The binder, an antibody Fv, covered a face of a bacterial HicA-family addiction module toxin made up of the end of a helix, the neighbouring strands and an exposed loop. This surface mixed charged and polar side chains with a few hydrophobic ones. All structures and effects on binding described here were computed, and none was measured.

Target sequence: MSKLPVVSGKETIKALQKIGYQTVRQKGSHVRLRDDTNPTHIPITVPLHKEIKHGLLRRIIKDSTLSVEQFVELL

Starting design: VH: EVQLLESGGGLVQPGGSLRLSCAASGFALSLGSTTWVRQAPGKGLEWVSSILWQGNNKYYADSVKGRFTISRDNSKNTLYLQMNSLRAEDTAVYYCAKPVPDDDDDKIRLLWGRGTLVTVSS VL: DIQMTQSPSSLSASVGDRVTITCRASQSIEERLNWYQQKPGKAPKLLIYAAYNLQSGVPSRFSGSGSGTDFTLTISSLQPEDFATYYCQQKMNGKGTFGQGTKLEIK

This is the structural model for those sequences.
């Protein structure tokens, strides 16, 4: 199991955009992303924190259908 | 810079076959979905086929299902459309299209190739 | 399959006019709809994604609205460069079906 990286919300969004996610809404510090080109990609909300807590990051990676290793390669 | 370039179009008789290629540079086709869209002369846009980045999930328009096959060779960073049993109504400019990240903001831009013309005529 | 019907098929308008083009889906597509502009001999240009999100570099006179089955593209004050054909495209089911197009011509 690869160790989770320390990443910001902005870095996380940029990685998700590489696999097709787009920003569709922002409410305060929370950004909603959707990938309308891929039915297996569920919508994801990413907070614009300087550091995403590991529990949330694991969920984002899982919901985007990535492995931790794949996510790290997108950074 | 990022680029898509279609090739393989030409004149073919009804019942014939062609294989279109879409070569990508500046980004990996294996990331995200990639699509073929066609436009017959003087007509509207028609979605033809899409391939998802994960596995072999492939989608086809009813008008081409069973005759066309989309595929991707990640080692060559190239998308293909194998077109068999061609008909006059398949005559069109064929584009490949792919969402890519926009470097200047948090949005995706849709990258299109220049298109390749397929003419199916006796 | 999801059918996309655009209205009108063609439209004549003058510079400065407010123009509205509609698109109807045969079943709910939520907000999964794109709008494109295409000029003769050119590849299409994405204007609006996810029903109402303006793409980078697209003038603010363009706006999109709607959800479910009924969607609208509005140009608030038509400019000479806006004469083109406009397409909607649904993005719900992995099949990116287009509407038949709306040709916007100078009056």
């Amino acid at each position: 199991m690869s160790k989770l990286p320390v990443v910001s919300g902005k870095e996380t969004i940029k990685a998700l955009q590489k696999i097709g996610y787009q920003t569709v809404r922002q409410k305060g510090s929370h950004v909603r992303l959707r990938d309308d080109t891929n039915p297996t990609h569920i919508p994801i909300t990413v907070p614009l924190h300087k550091e995403i807590k590991h529990g949330l990051l694991r969920r984002i990676i899982k919901d985007s259908t990535l492995s931790v290793e794949q996510f790290v390669e997108l950074l | 810079e990022v680029q898509l370039l279609e090739s393989g179009g030409g004149l073919v008789q009804p019942g014939g076959s062609l294989r279109l290629s879409c070569a990508a540079s500046g980004f990996a086709l294996s990331l995200g979905s990639t699509t073929w869209v066609r436009q017959a002369p003087g007509k509207g846009l028609e979605w033809v086929s899409s391939i998802l980045w994960q596995g072999n999930n492939k989608y086809y328009a009813d008008s081409v299902k069973g005759r066309f096959t989309i595929s991707r060779d990640n080692s060559k960073n190239t998308l293909y459309l194998q077109m068999n049993s061609l008909r006059a109504e398949d005559t069109a400019v064929y584009y490949c299209a792919k969402p890519v990240p926009d470097d200047d903001d948090d949005k995706i831009r849709l990258l299109w190739g220049r298109g390749t013309l397929v003419t199916v005529s006796s | 399959d999801i059918q996309m019907t655009q209205s009108p098929s063609s439209l004549s308008a003058s510079v400065g006019d407010r123009v509205t083009i509609t698109c109807r889906a045969s079943q709910s597509i939520e907000e999964r709809l794109n709008w494109y502009q295409q000029k003769p001999g050119k590849a299409p240009k994405l204007l609006i994604y996810a029903a109402y999100n303006l793409q980078s570099g697209v003038p603010s006179r363009f706006s999109g609205s709607g959800s479910g089955t009924d969607f609208t593209l509005t140009i608030s004050s038509l400019q000479p460069e806006d004469f083109a054909t406009y397409y909607c495209q649904q993005k719900m089911n992995g099949k990116g079906t287009f509407g038949q197009g709306t040709k916007l011509e100078i009056k």

Residues were numbered sequentially along each chain, not by an antibody scheme. Each step was compared with the template, the best design up to that point.

## Step 1

Heavy-chain G32Y + L52V greatly reduced predicted binding. In CDR-H1, Gly32 had grazed target Lys18 and Ile19, while Leu52 in CDR-H2 had rested against target Asn38 and Pro39. The variant could not be placed reliably. Tyrosine may have crowded the helix end, or the shorter valine may have lost reach to the loop.

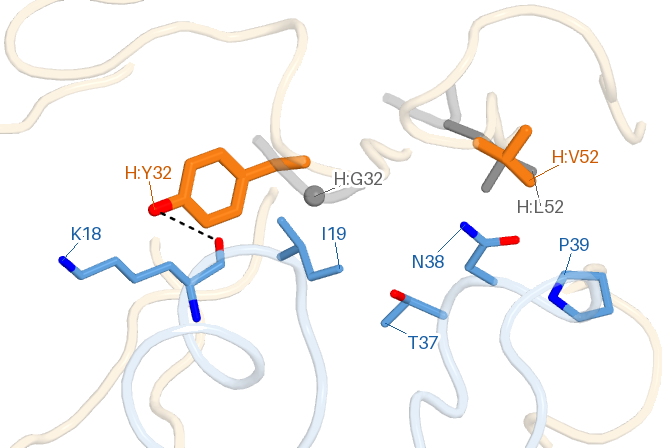
Heavy-chain G32Y + L52V near target Lys18, Ile19, Asn38 and Pro39, with old side chains gray, new ones orange and target residues blue. Here and below, any dashes link polar atoms that lie close in one sampled model; the text follows the consensus of the predictions, so the two can differ.

## Step 2

Light-chain Y49D was predicted to destabilize the complex severely. This framework tyrosine had lain against target Gln22 and hydrogen-bonded to the backbone of Thr23. Aspartate, short and charged, could probably supply neither the ring surface nor the hydrogen-bond donor, and no dependable binding mode emerged.

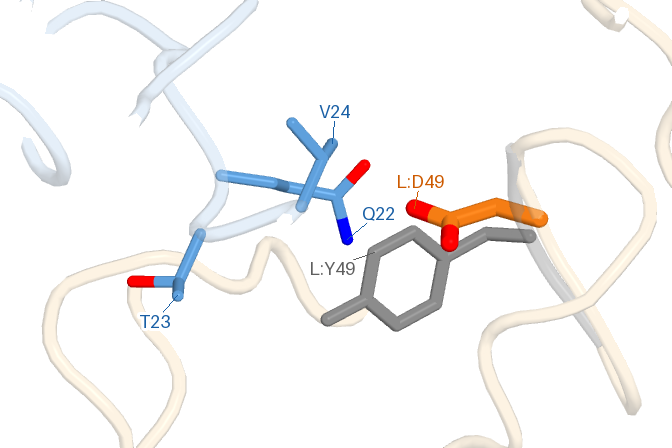
Light-chain Y49D, laid onto the earlier pose, beside target Gln22, Thr23 and Val24.

## Step 3

Heavy-chain D102L came out ahead in the prediction and entered the template. Neither residue at this CDR-H3 position touched the target consistently, and heavy-chain Gln54 lost its hydrogen bond to the backbone of target Thr65. The contacts did not explain the gain, although removing a charge from this very acidic loop may have helped indirectly.

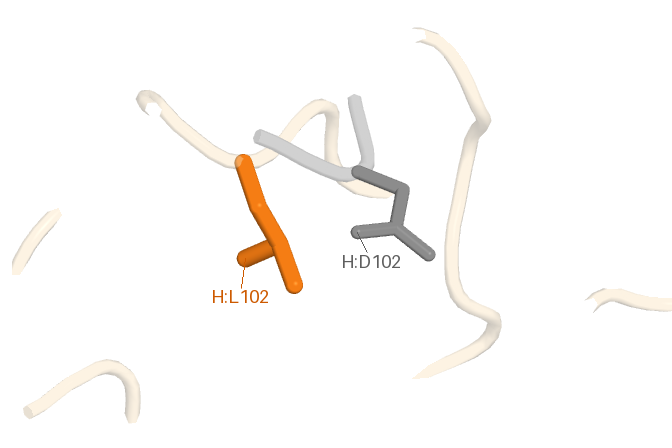
Heavy-chain D102L, with no target residue close enough to be drawn.

## Step 4

Heavy-chain G32V + I108F scored far below the template. Gly32 had skimmed target Lys18, Ile19 and Gly20, and Ile108 in CDR-H3 had packed against target Gln17 and Gln22. The new arrangement was uncertain. A second setback involving Gly32 suggested little room there, but phenylalanine could also have contributed.

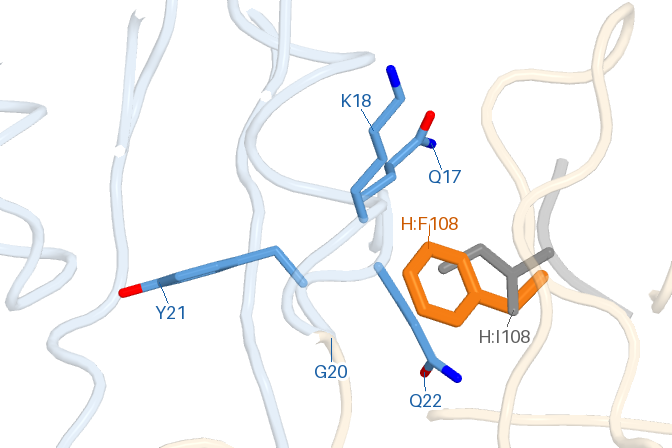
Heavy-chain I108F near target Gln17, Gly20 and Gln22.

## Step 5

With heavy-chain P99K, predicted binding was essentially unchanged, and the edit was not kept. The CDR-H3 proline had only brushed target Thr37. Lysine packed against target Gly20, hydrogen-bonded to its backbone and formed a salt bridge with Asp36. The cost of desolvating and ordering a flexible, charged side chain may have cancelled these additions.

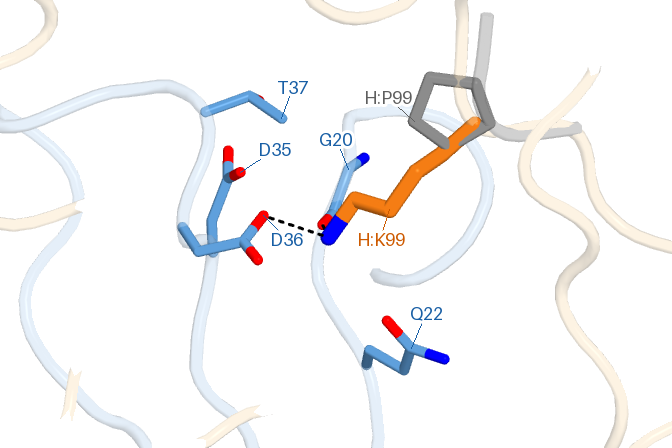
Heavy-chain P99K near target Gly20, Asp36 and Thr37.

## Step 6

Heavy-chain L31D + I108T, combined with light-chain E31D, sharply reduced predicted binding. Leu31 in CDR-H1 had contacted target Leu74, Ile108 had contacted Gln17 and Gln22, and the backbone of Glu31 in CDR-L1 had hydrogen-bonded to target Arg34. No trustworthy complex resulted. Exchanging two hydrophobic residues for smaller, polar ones plausibly weakened packing, though the three edits were not separated.

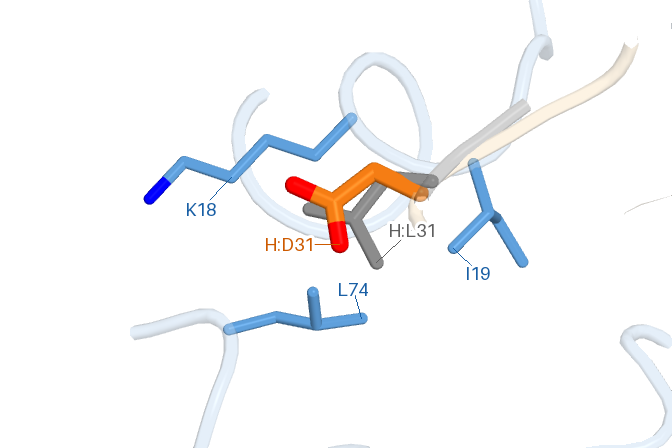
Heavy-chain L31D, laid onto the earlier pose, near target Lys18, Ile19 and Leu74.

## Step 7

Heavy-chain Y59A + I108Y with light-chain R32G fell far behind in the prediction. Tyr59 in CDR-H2 had packed on target Pro39, and Ile108 on Gln17 and Gln22. Arg32 in CDR-L1 had formed a salt bridge with target Asp36, despite lying near the like-charged Arg34. The variant's position was unresolved, but alanine and glycine removed two contacting side chains, a possible cause whatever the effect of Tyr108.

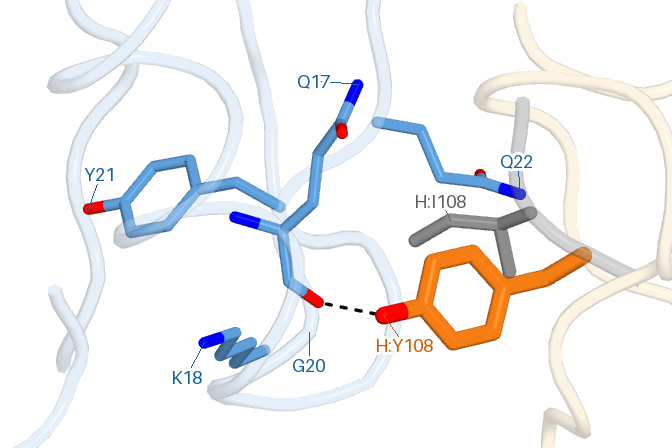
Heavy-chain I108Y near target Gln17, Gly20 and Gln22.

## Step 8

Heavy-chain L31Y + light-chain M92I scored below the template. Tyr31 kept the contact with target Leu74 and added one with Ile19, while position 92 in CDR-L3 made no persistent target contact before or after. The contacts did not account for the decline, which could not be assigned to either edit.

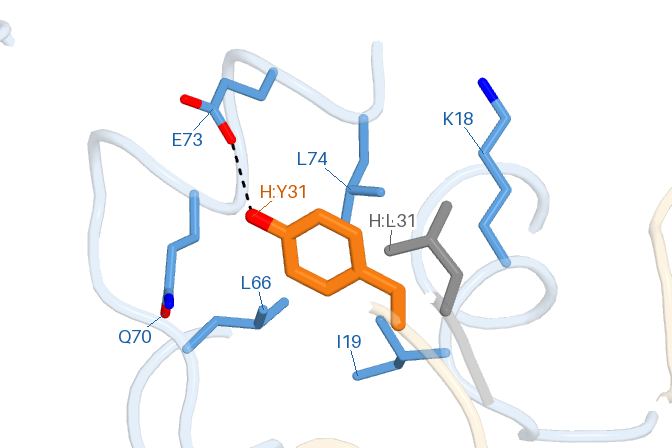
Heavy-chain L31Y near target Lys18, Ile19 and Leu74.

## Step 9

Predicted binding dropped steeply with heavy-chain L31R alone. Leucine had made a hydrophobic contact with target Leu74, and the arginine variant found no well-defined placement. A positive charge probably suited neither that leucine nor the nearby target Lys18.

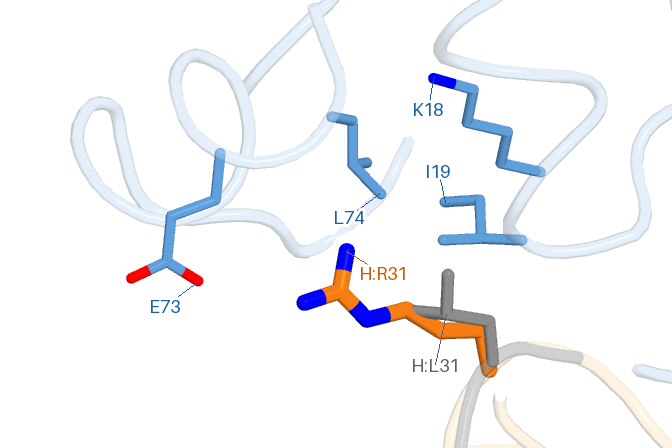
Heavy-chain L31R near target Lys18, Ile19, Glu73 and Leu74.

## Step 10

Heavy-chain G32Y + D106R with light-chain R32Y was predicted to destabilize the complex greatly. Gly32 had sat close to target Lys18 through Gly20, the backbone of Asp106 in CDR-H3 had hydrogen-bonded to target Gln17, and Arg32 had paired with target Asp36. No reliable structure showed what replaced these contacts. Crowding at the glycine site, a charge reversal beside a lysine-rich helix and loss of the salt bridge were all plausible causes.

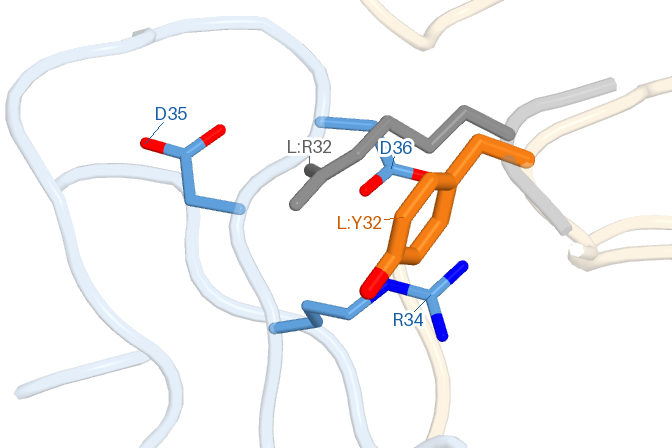
Light-chain R32Y, laid onto the earlier pose, beside target Arg34, Asp35 and Asp36.

## Step 11

Heavy-chain I108L with light-chain R32K + A50V scored far below the template. Ile108 had met target Gln17 and Gln22, Arg32 had engaged target Asp36, and Ala50 in CDR-L2 had packed on target Val24. Although each edit preserved its chemical class, the binding mode became uncertain. Shape may have mattered: lysine lacks arginine's flat, multi-donor tip, and valine needs more room than alanine.

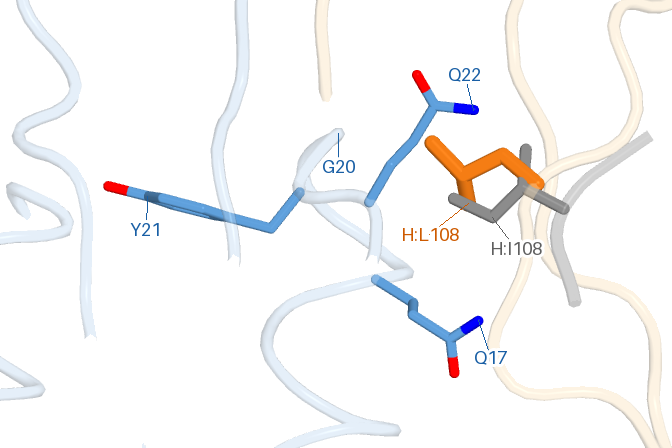
Heavy-chain I108L near target Gln17, Gly20 and Gln22.

## Step 12

Light-chain E31L + N53R reduced predicted binding by a wide margin. Glu31 had bonded to target Arg34 through its backbone, and Asn53 in CDR-L2 had rested on target Val24. The variant could not be positioned with confidence. Both edits made the binder more positive near target Arg25 and Arg34, which may have been unfavourable.

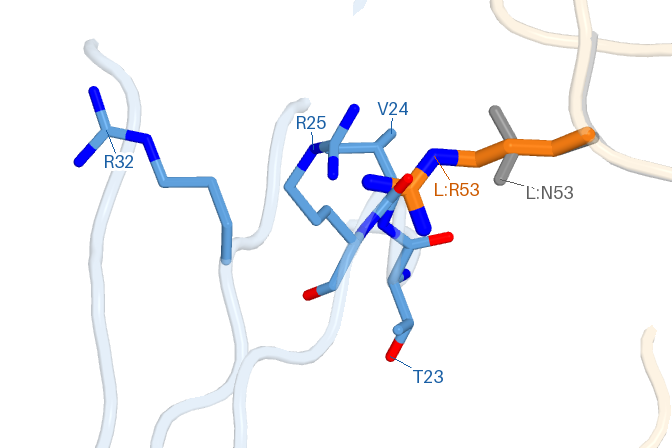
Light-chain N53R, laid onto the earlier pose, near target Thr23, Val24, Arg25 and Arg32.

## Step 13

Heavy-chain P99T with light-chain Y49I + A50G came out far behind in the prediction. Pro99 had made only glancing contact with target Thr37, whereas Tyr49 and Ala50 had covered the target strand from Gln22 to Val24. No convincing complex was obtained. Losing the tyrosine was a likely contributor given step 2, but the other edits could not be excluded.

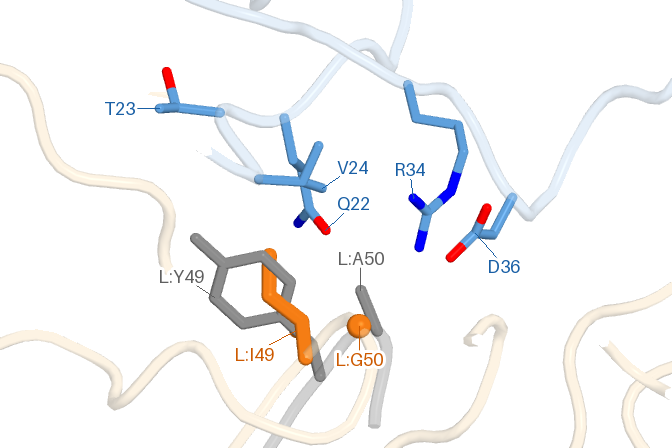
Light-chain Y49I + A50G near target Gln22, Thr23 and Val24.

## Step 14

Heavy-chain D106I + I108W with light-chain E31D improved predicted binding, and all three were carried forward. Like the aspartate before it, Ile106 bonded to target Gln17 through its backbone, and it added a backbone hydrogen bond to Thr23 and packing on Ile13. Trp108 contacted target Gln22 but no longer Gln17. Light-chain Asp31 formed a salt bridge with target Arg34 in place of the earlier backbone bond.

Elsewhere, heavy-chain Gly32 gained a backbone-to-backbone hydrogen bond with target Lys18, Leu52 reached Thr37 and Asp105 reached Lys10. Heavy-chain Pro101 lost contact with target Lys18, as did light-chain Tyr49 with Gln22. Hydrophobic coverage of the helix and better charge pairing could both have helped, but no single edit could be credited.

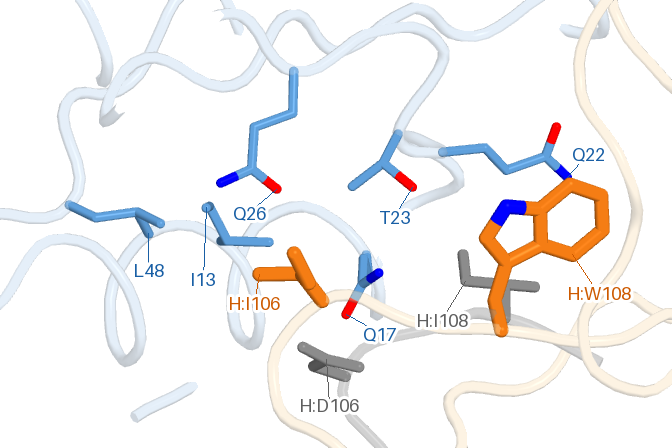
Heavy-chain D106I + I108W, with the old binder laid onto the new pose, near target Ile13, Gln17, Gln22 and Thr23.

## Step 15

Heavy-chain L31Y was predicted to stabilize the complex and joined the template. Leucine had by now touched target Lys18 and Leu74, while tyrosine packed only on Lys18, whose long aliphatic stem can support a ring. Heavy-chain Ile106 gained contact with target Leu48, and Trp108 packed on Thr23 and hydrogen-bonded to its backbone. Light-chain Tyr49 lost its own bond to that backbone, and heavy-chain Asp105 lost its packing and salt bridge with target Lys10.

The benefit may have come from this reseating of CDR-H3. The contrast with step 8 could have reflected either the changed template or the absence of light-chain M92I.

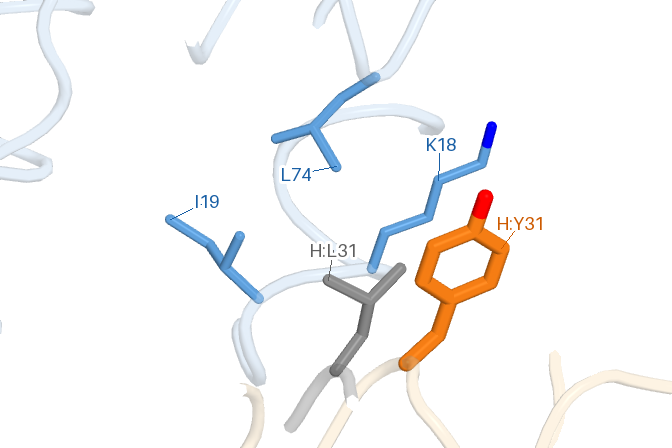
Heavy-chain L31Y near target Lys18, Ile19 and Leu74.

## Step 16

Heavy-chain A28K + L29I scored above the template, and both edits were retained. Neither CDR-H1 position made lasting contact with the target before or after, and light-chain Tyr49 lost its packing on target Val24. The contacts left the gain unexplained; an effect on loop shape was possible.

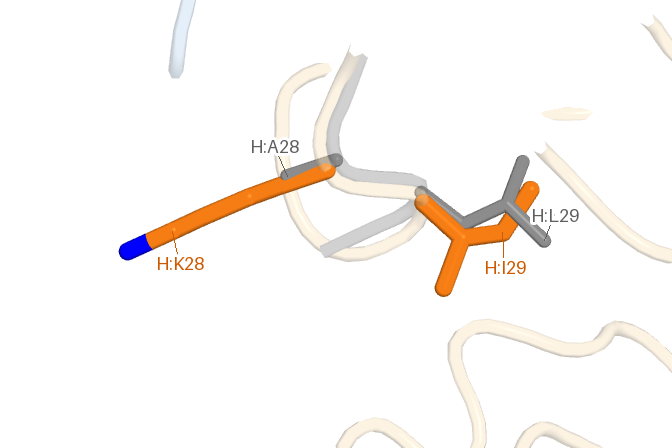
Heavy-chain A28K + L29I, with no target residue near enough to be drawn.

## Step 17

Heavy-chain Y31M + D104Y with light-chain D31L greatly reduced predicted binding. Tyr31 had packed on target Lys18, Asp104 in CDR-H3 had lightly touched target Lys10, and Asp31 had paired with target Arg34. The variant's placement was unreliable. Removing an aromatic contact and two acids facing basic residues offered a plausible, but untested, explanation.

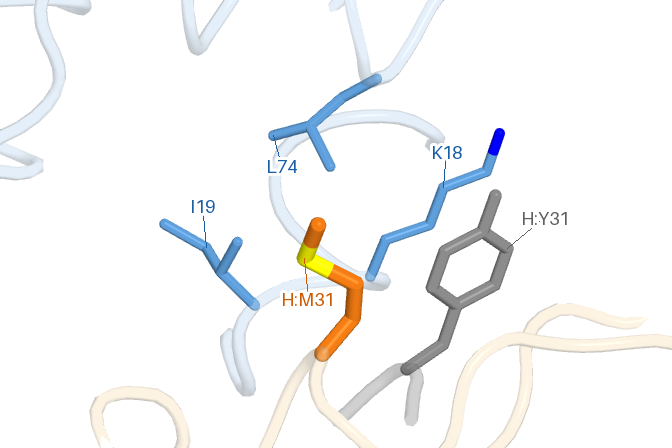
Heavy-chain Y31M near target Lys18, Ile19 and Leu74.

## The final design and the target's preferences

The design from step 16 was the best overall, with a confidently modelled interface and predicted binding far above that of the start. It carried heavy-chain A28K + L29I + L31Y + D102L + D106I + I108W and light-chain E31D.

Final design: VH: EVQLLESGGGLVQPGGSLRLSCAASGFKISYGSTTWVRQAPGKGLEWVSSILWQGNNKYYADSVKGRFTISRDNSKNTLYLQMNSLRAEDTAVYYCAKPVPLDDDIKWRLLWGRGTLVTVSS VL: DIQMTQSPSSLSASVGDRVTITCRASQSIEDRLNWYQQKPGKAPKLLIYAAYNLQSGVPSRFSGSGSGTDFTLTISSLQPEDFATYYCQQKMNGKGTFGQGTKLEIK

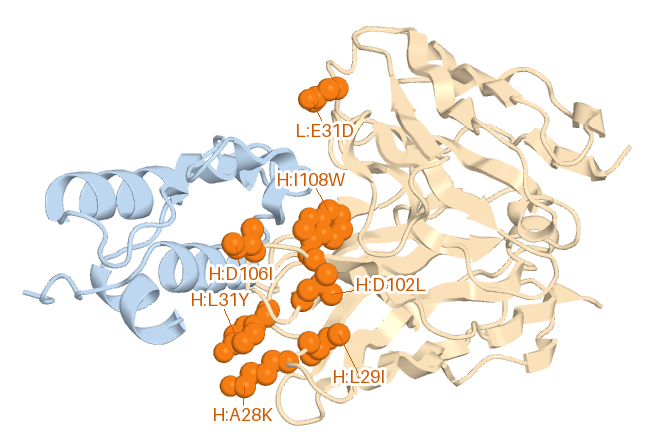
The final complex, with the target pale blue, the binder pale orange and side chains that differ from the start shown as orange spheres.

Along the target's helix and strands, the predictions favoured hydrophobic and aromatic side chains supported by backbone hydrogen bonds. Heavy-chain Ile106 packed on target Lys10, Val31 and Leu48, and Trp108 on Gln22 and Thr23, with both hydrogen-bonding to Thr23. Heavy-chain Tyr31 lay on target Lys18, and Gly32 bonded to its backbone. Heavy-chain Trp53 covered target Ile19 and Leu66, Leu52 met Thr37 and Asn38, and the small light-chain Ala50 fitted against Val24. Around target Arg34 and Asp36, the predictions favoured complementary charges, supplied by light-chain Asp31 and Arg32 respectively.

The clearest changes to avoid were arginine at heavy-chain position 31 and, at least in the starting design, aspartate at light-chain position 49. The predictions also disfavoured every variant that enlarged heavy-chain Gly32, replaced light-chain Arg32 or Ala50, or put leucine at light-chain position 31, although these edits were tested only in combinations.